# Nanobody mutations against a bacterial GIY-YIG nuclease family protein

The target was a bacterial GIY-YIG nuclease family protein.

Target sequence: MARTFSSLVRKQARELQAHSRNRLSLDPLYYVYALLDPRKPGSYLYTVGDKVVAFDHEPFYVGKGKGRRMYQHLEGCNLRGTHRKVQKINAIERAGYAPIVRQLSKEEPEATALAKEILLIAAVGRADLKSGPLTNHSDGGEGPAGQIISP

Starting nanobody, numbered sequentially along the chain: QVQLVESGGGLVQPGGSLRLSCAASGSIFSSNNMGWYRQAPGKQRELVAHIINKGATLYADSVKGRFTISRDNAKNTVYLQMNSLKPEDTAVYYCNEVPGYRGGGYFLGDDEDGSWGQGTQVTVSS

In silico complex, binder last:
């Protein structure tokens, strides 16, 4: 029997909670989101368990956030740094576009949102691992920020 | 809640055509993602086609060029035109609706967060 998305999420969330040095929040305040490249329209289909996630533009970043987090990539970005995400955002904006921001889940407990982020990053694939287009530098739960460099 | 009613299934010969309809009852049809999935016996349900917000269409590779999804917002109805049908297209076809979140993204929700129709059988056989 094929594993369902719900069962994969529950398994992943339990493992995350069991191994967290800091307890993850139980409040349903977190969501999963993606940043898409408006220059690359198309049909981008990714299978996660028994679900298919579809994008109409190429995704380049997947994240977990609360509140306005998914928009903050565009606000505080001085286009300074070597992180592939920042470089991608700069290229999109130099071309006269804005990155497309899409919320992909309801707000839910942090472990659940993190589990979904991890599963989606694995399904879409990371550019630094040559498995897909994502500029993420980790498998989930965004790690240390990219380097700061002068504009 | 959105209620979905499929129609248009049936028995057809290979090479034939069918048009499936999915009538939605609900208030915010144009802001939701809608599509068609299919499930053959003993297989996992698979995506066939989707319309996302702003009218972009997405297709599984196995049906590209043969199937066309379309939307009539005035009638709250989504259609699947199926041409050049093959025996491997035999399945129960389900209409699906999922809510759009901020930015109109496609949904990573639980099975209960969207709506499914009852399904309509398509059989392609000589």
């Amino acid at each position: 029997m094929a594993r369902t998305f719900s069962s994969l999420v529950r398994k992943q969330a339990r493992e995350l909670q069991a191994h967290s040095r800091n307890r993850l929040s139980l409040d349903p305040l977190y969501y999963v989101y993606a940043l898409l490249d408006p220059r690359k329209p198309g049909s981008y289909l990714y299978t996660v368990g028994d679900k298919v996630v579809a994008f109409d533009h190429e995704p380049f970043y997947v994240g977990k956030g609360k509140g306005r987090r998914m928009y903050q990539h565009l606000e505080g970005c001085n286009l300074r740094g070597t992180h592939r995400k920042v470089q991608k955002i700069n290229a999109i904006e130099r071309a006269g576009y804005a990155p497309i921001v899409r919320q992909l889940s309801k707000e839910e407990p942090e472990a659940t949102a993190l589990a979904k982020e991890i599963l989606l990053i694995a399904a879409v694939g990371r550019a630094d691992l040559k498995s897909g287009p994502l500029t993420n530098h980790s498998d989930g739960g965004e790690g240390p920020a990219g380097q700061i460099i002068s504009p | 809640q959105v209620q979905l009613v499929e129609s248009g299934g049936g028995l057809v010969q290979p090479g034939g055509s069918l048009r499936l309809s999915c009538a939605a009852s609900g208030s915010i049809f144009s802001s939701n993602n809608m599509g068609w999935y299919r499930q053959a016996p003993g297989k996992q349900r698979e995506l066939v086609a989707h319309i996302i917000n702003k009218g972009a269409t997405l297709y599984a590779d196995s049906v590209k060029g043969r199937f066309t999804i379309s939307r009539d917002n005035a009638k709250n109805t989504v259609y699947l035109q199926m041409n050049s049908l093959k025996p491997e297209d035999t399945a129960v076809y389900y209409c699906n609706e999922v809510p759009g979140y901020r930015g109109g993204g496609y949904f990573l929700g639980d099975d209960e967060d969207g709506s499914w129709g009852q399904g309509t059988q398509v059989t392609v056989s000589s």

All structures and binding effects here were computed rather than measured, and experiments might show otherwise.

## Gly105 to Phe

The binder's Gly105, in CDR3, only grazed target Arg102, Gln103 and Leu104. The Phe mutant was predicted to bind worse than the starting design, which remained the baseline. It had no reliable pose, perhaps because a large ring did not fit this part of the loop.

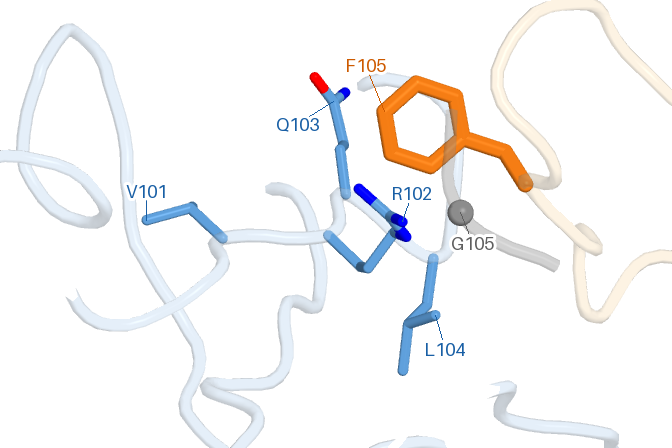
Gly105 to Phe near target Val101, Arg102, Gln103 and Leu104, with the old side chain gray, the new one orange and target residues blue. The close-ups each come from a single predicted structure, whose polar contacts are dashed; the text follows the consensus of the predictions, so the two can differ.

## Ile52 to Phe, Gly103 to Pro and Tyr106 to Asp

In CDR2, Ile52 brushed target Asp56. In CDR3, the Gly103 backbone hydrogen-bonded to target Arg102, and Tyr106 lightly touched target Val53, Ala54, Gln103 and Leu104. The combination was unfavorable for predicted binding and was dropped. No dependable pose emerged. Proline may have constrained the loop, or aspartate may have suited the partly nonpolar surface poorly, but no single cause was isolated.

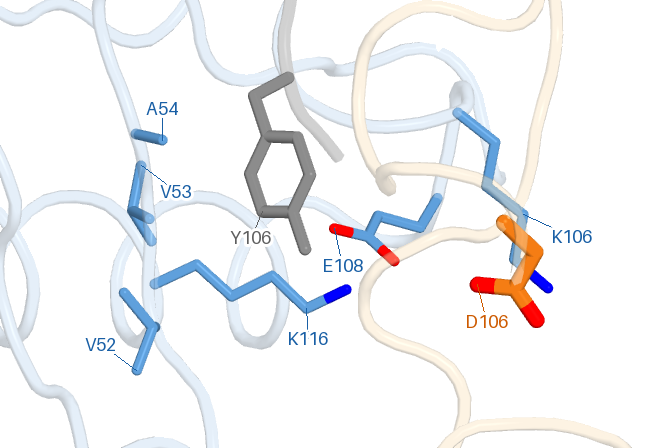
Tyr106 to Asp, laid onto the baseline pose, with target Val52, Val53, Ala54, Lys106, Glu108 and Lys116.

## Leu58 to Phe and Asp111 to Gly

Leu58 in CDR2 lay against target Ser43, Ala54 and Phe55, while Asp111 in CDR3 sat near the like-charged target Asp50. Once both mutations were made, the modelled interaction was strengthened, and this mutant became the baseline.

Phe58 kept the leucine's contacts and reached target Asp56, whereas Gly111 made no lasting contact. The binder's Phe107 gained a backbone hydrogen bond with target Leu104, and its Leu108 met target Val52. Broader packing, relief of charge repulsion or both could have contributed.

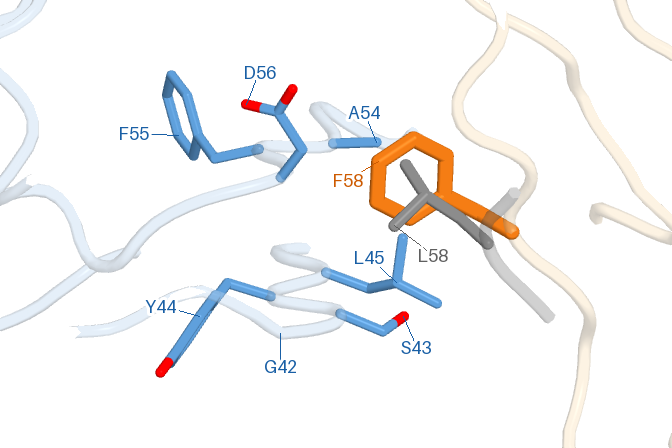
Leu58 to Phe with target Ser43, Tyr44, Leu45, Ala54, Phe55 and Asp56.

## Phe107 to Tyr, Gly111 to Asp and Gly114 to Tyr

Phe107 in CDR3 contacted target Val53, Leu104, Lys116 and Leu120, and shared a backbone hydrogen bond with that Leu104. Neither glycine touched the target consistently. Together, the mutations were expected to improve binding, and all were carried forward.

Tyr107 now rested on target Leu104, Ser105 and Lys106. The restored Asp111, though again near target Asp50, hydrogen-bonded to target Ser6 and formed a salt bridge with target Lys51. Tyr114 leaned on the same lysine. Engaging Lys51 plausibly helped, although the mutations shared the credit.

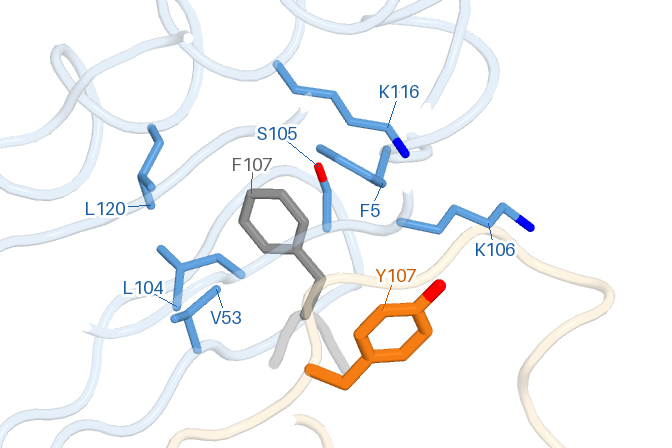
Phe107 to Tyr with target Val53, Leu104, Ser105, Lys106, Lys116 and Leu120.

## Gly109 to Arg

Gly109 in CDR3 made only glancing contact with target Phe5 and Lys51. With arginine here, predicted binding was far poorer, and the baseline stood. The complex could not be modelled with confidence. A long, positive side chain may have crowded the loop or been repelled by target Lys51.

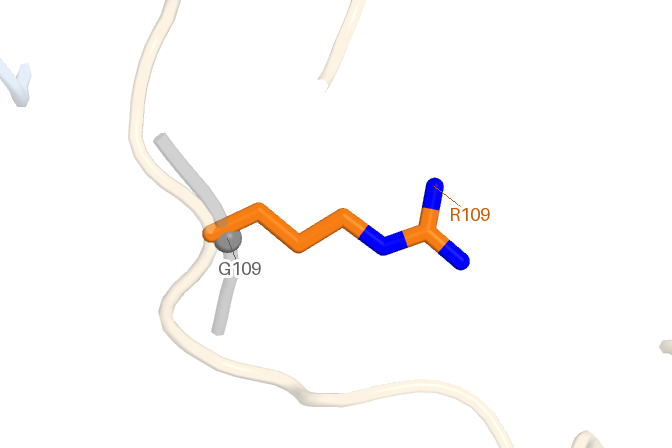
Gly109 to Arg, with no target residue near enough to be drawn.

## Tyr114 to Gly

The binder's Tyr114 lay against target Lys51. Its reversion to glycine was evaluated as strongly unfavorable for predicted binding, so tyrosine stayed. Gly114 had no persistent contact, and the salt bridge from binder Asp110 to target Lys106 also vanished. The ring probably both covered the lysine's hydrocarbon stem and steadied the loop.

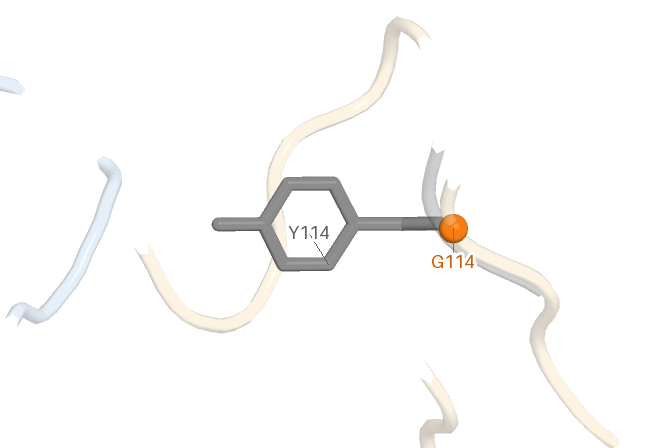
Tyr114 to Gly, with the old binder laid onto the new pose and no target residue near enough to be drawn.

## Tyr107 to His

The binder's Tyr107 rested on target Leu104, Ser105 and Lys106. For the His mutant, the modelled interface bound about as well as the baseline, which was retained. His107 touched only target Leu104, but binder Glu112 gained a salt bridge with target Lys106, possibly offsetting the lost packing.

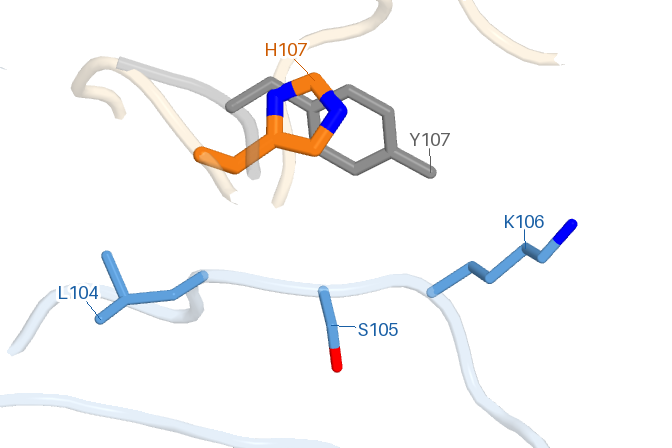
Tyr107 to His with target Leu104, Ser105 and Lys106.

## Gly105 to Val

In this baseline, the binder's Gly105 just brushed target Arg102. Valine was strongly favorable for predicted binding, and the mutant became the new baseline.

Val105 itself only grazed target Gln103 and Leu104, but the pose shifted. Binder Tyr106 left target Val52 and gained Gln103 and Leu104, while binder Phe58 exchanged target Asp56 for Tyr44. The benefit was therefore probably indirect: a compact, branched side chain may have restricted the loop usefully, without the bulk of the phenylalanine tried earlier.

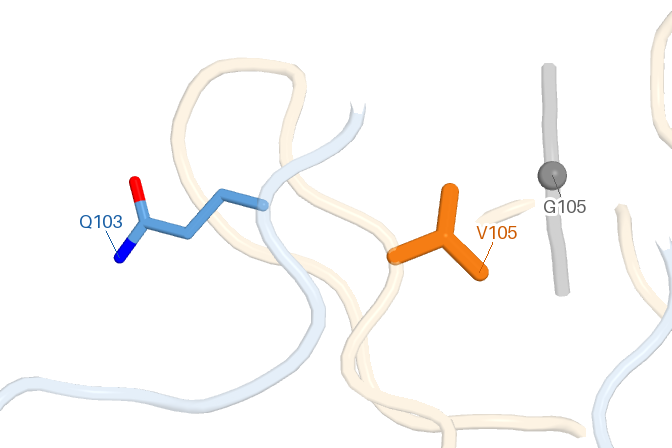
Gly105 to Val near target Gln103, with the old binder laid onto the new pose.

## Phe58 to Leu and Tyr107 to Phe

The binder's Phe58 covered target Ser43, Tyr44, Leu45, Ala54 and Phe55. Its Tyr107 now contacted target Val53 and Ala54 and formed a backbone hydrogen bond with target Leu104. Once these reversions were made, the predicted interaction was undermined, and neither was kept.

The pose moved, leaving Leu58 on target Leu45 and Val52. Phe107 kept the side-chain contacts but not the hydrogen bond. Framework residues Tyr37 and Gln44 reached target Asp50 and Thr4, respectively, while binder Ile52 lost target Asp56 and binder Leu108 lost target Leu120. Reduced coverage at position 58 was a plausible, but not isolated, cause.

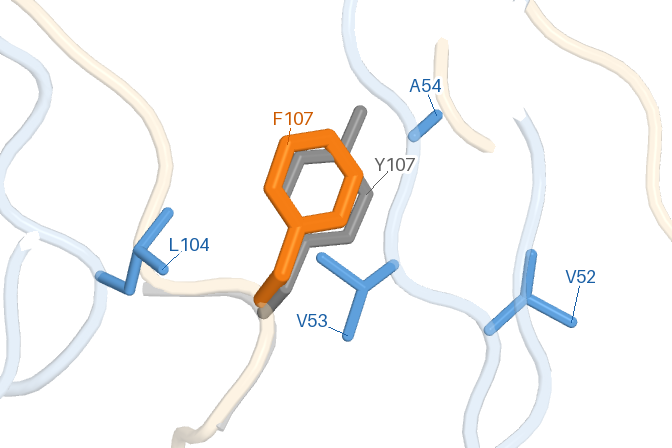
Tyr107 to Phe with target Val52, Val53, Ala54 and Leu104.

## Tyr114 to Phe

The binder's Tyr114 still leaned on target Lys51. Removing its hydroxyl was expected to leave binding about as it was, and the baseline was unchanged. Phe114 kept the lysine contact, and binder Leu108 additionally touched target Val53. The ring evidently mattered more than the hydroxyl.

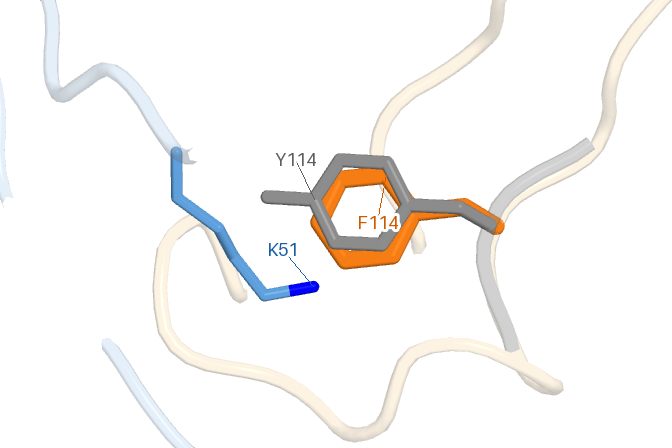
Tyr114 to Phe beside target Lys51.

## Tyr106 to Phe and Tyr114 to Asp

The binder's Tyr106 lay along the target from Gln103 to Lys106, and its Tyr114 against target Lys51. With both replaced, predicted binding was much poorer, and the mutant was set aside.

Phe106 preserved the tyrosine's contacts. Asp114 formed a salt bridge with target Lys51, but binder Asp111 lost its own, and binder Phe58 lost target Tyr44. The new charge may simply have displaced an existing pairing at the cost of a useful ring, though an effect of Phe106 could not be excluded.

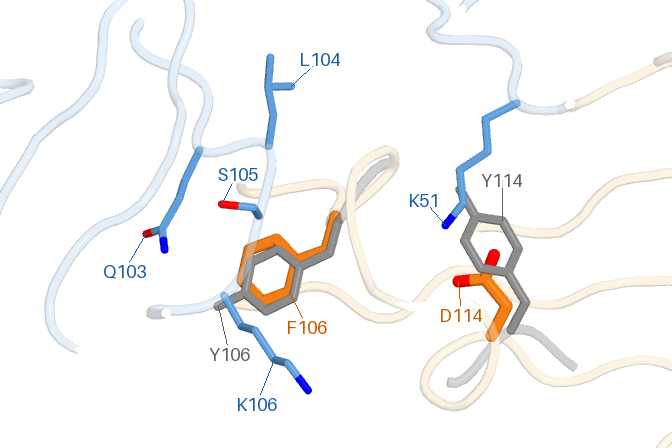
Tyr106 to Phe and Tyr114 to Asp with target Lys51, Gln103, Leu104, Ser105 and Lys106.

## Tyr106 to Leu, Leu108 to Asp and Asp110 to Pro

In CDR3, Tyr106 lined target Gln103 to Lys106. Leu108 nestled among target Phe5, Val32, Leu104, Lys116 and Leu120, its backbone hydrogen-bonding to Leu104 and Lys116. Asp110 formed a salt bridge with target Lys106, close to target Glu108. The set was judged strongly unfavorable for predicted binding and was not adopted.

No trustworthy pose resulted. Burying a charge in the nonpolar site around position 108 was probably costly, but the loss of a ring and a salt bridge could also have contributed.

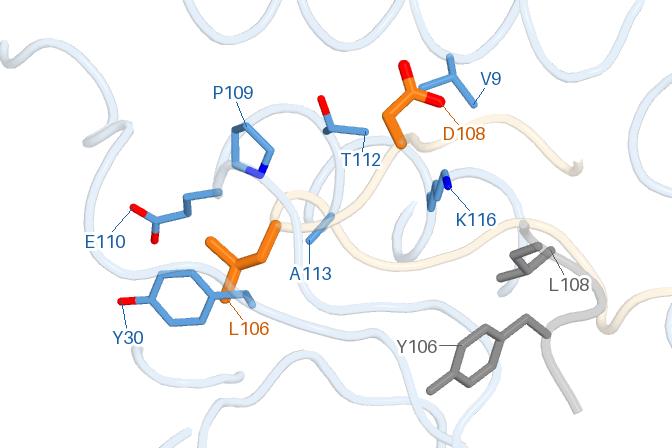
Leu108 to Asp and Tyr106 to Leu, laid onto the baseline pose, with target Val9, Tyr30, Pro109, Glu110 and Lys116.

## Phe58 to Thr

The binder's Phe58 spanned target Ser43 to Leu45, along with Ala54 and Phe55. The Thr mutant was predicted to bind far worse, so phenylalanine remained. Thr58 touched only target Leu45 and Val52, and the wider contacts rearranged as they had in the mutant carrying the Leu58 reversion. This suggested that smaller side chains could not hold the baseline pose.

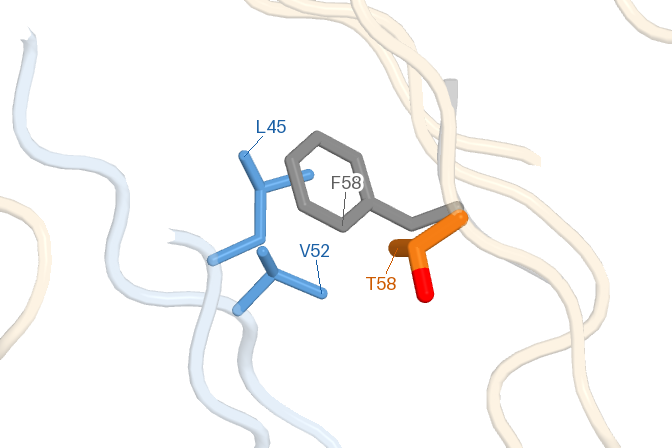
Phe58 to Thr with target Leu45 and Val52, the old binder laid onto the new pose.

## Ile52 to Lys and Tyr107 to Trp

The binder's Ile52 contacted target Asp56. Its Tyr107 sat on target Val53 and Ala54, with a backbone hydrogen bond to target Leu104. The pair of mutations was highly unfavorable for modelled binding and was discarded. Although lysine could in principle have paired with target Asp56, the pose was unresolved. Tryptophan may have been too large, but the effects were not separable.

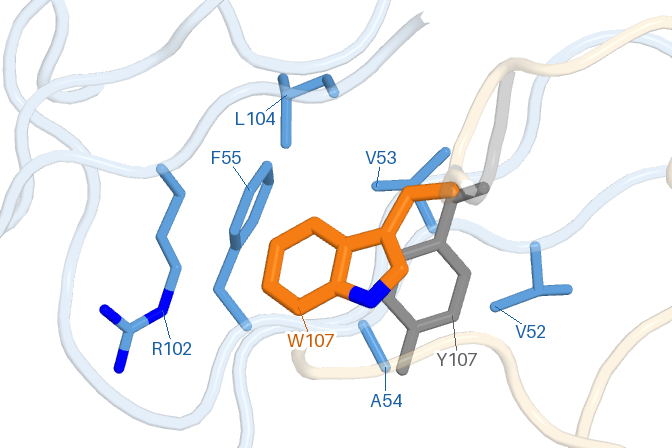
Tyr107 to Trp with target Val52, Val53, Ala54, Phe55, Arg102 and Leu104.

## Asp113 to Asn

Asp113 in CDR3 formed a salt bridge with target Lys106. Once it became asparagine, the predicted interaction was severely undermined, and the baseline held. No credible pose was obtained. Because asparagine is similar in size but neutral, the negative charge was probably what mattered.

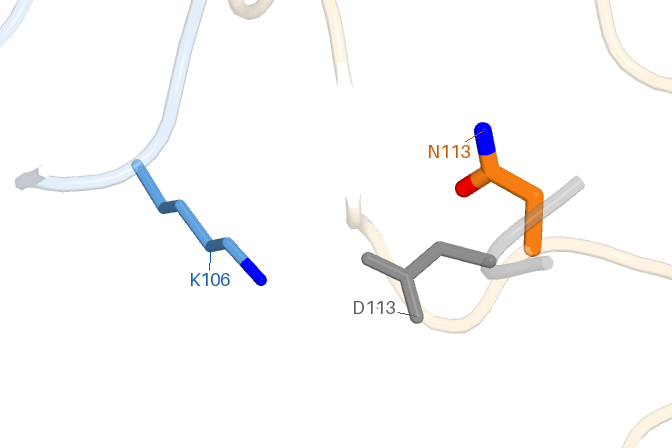
Asp113 to Asn beside target Lys106, laid onto the baseline pose.

## Phe58 to Trp, Tyr107 to Gln and Asp110 to Val

The binder's Phe58 covered the patch around target Tyr44 and Phe55, Tyr107 sat on target Val53 and Ala54, and Asp110 paired with target Lys106. These mutations were expected to weaken binding greatly and were not carried forward. The pose was again uncertain. Excess bulk at 58, a lost ring at 107 and a lost charge at 110 were all possible causes.

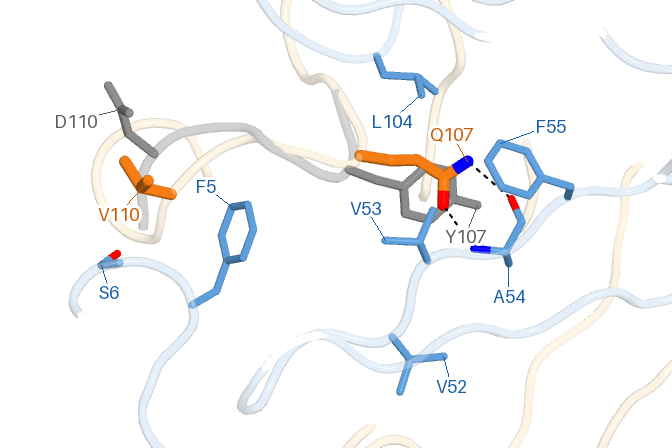
Tyr107 to Gln and Asp110 to Val with target Phe5, Ser6, Val52, Val53, Ala54, Phe55 and Leu104.

## The final design

The best design was the baseline established by Gly105 to Val. It differed from the start by Leu58 to Phe, Gly105 to Val, Phe107 to Tyr and Gly114 to Tyr. It was predicted to bind far better, with a confidently modelled interface.

Final sequence: QVQLVESGGGLVQPGGSLRLSCAASGSIFSSNNMGWYRQAPGKQRELVAHIINKGATFYADSVKGRFTISRDNAKNTVYLQMNSLKPEDTAVYYCNEVPGYRGGVYYLGDDEDYSWGQGTQVTVSS

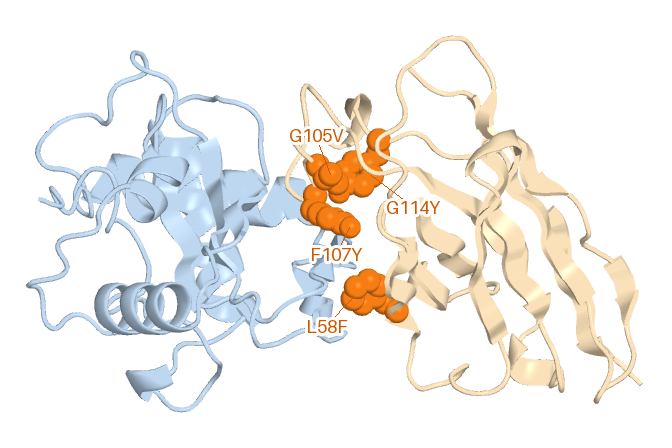
The final complex, with the target pale blue, the binder pale orange and side chains that differ from the start as orange spheres.

## What the predictions favored

The predictions favored a nonpolar core with charge pairs alongside it. In CDR2, phenylalanine at 58 covered the patch around target Tyr44, Leu45 and Phe55, next to framework Leu47 on target Leu45 and Val52. In CDR3, valine at 105 appeared to set the pose. Tyr106 and Tyr107 supplied rings, though histidine was tolerated at 107 in an earlier pose. Leu108 filled the site around target Phe5, Val32 and Leu120, with backbone hydrogen bonds to target Leu104 and Lys116.

Target Lys106 paired with binder Asp110 and Asp113, and the charge at 113 seemed especially important. Target Lys51 was met by binder Asp111 and a ring at 114, either tyrosine or phenylalanine.

Single mutations argued against phenylalanine at 105, arginine at 109, threonine at 58, asparagine at 113 and glycine at 114. Aspartate at 106, 108 or 114, proline at 103 or 110, and tryptophan at 58 or 107 appeared only in unfavorable combinations, so the predicted case against each was less certain.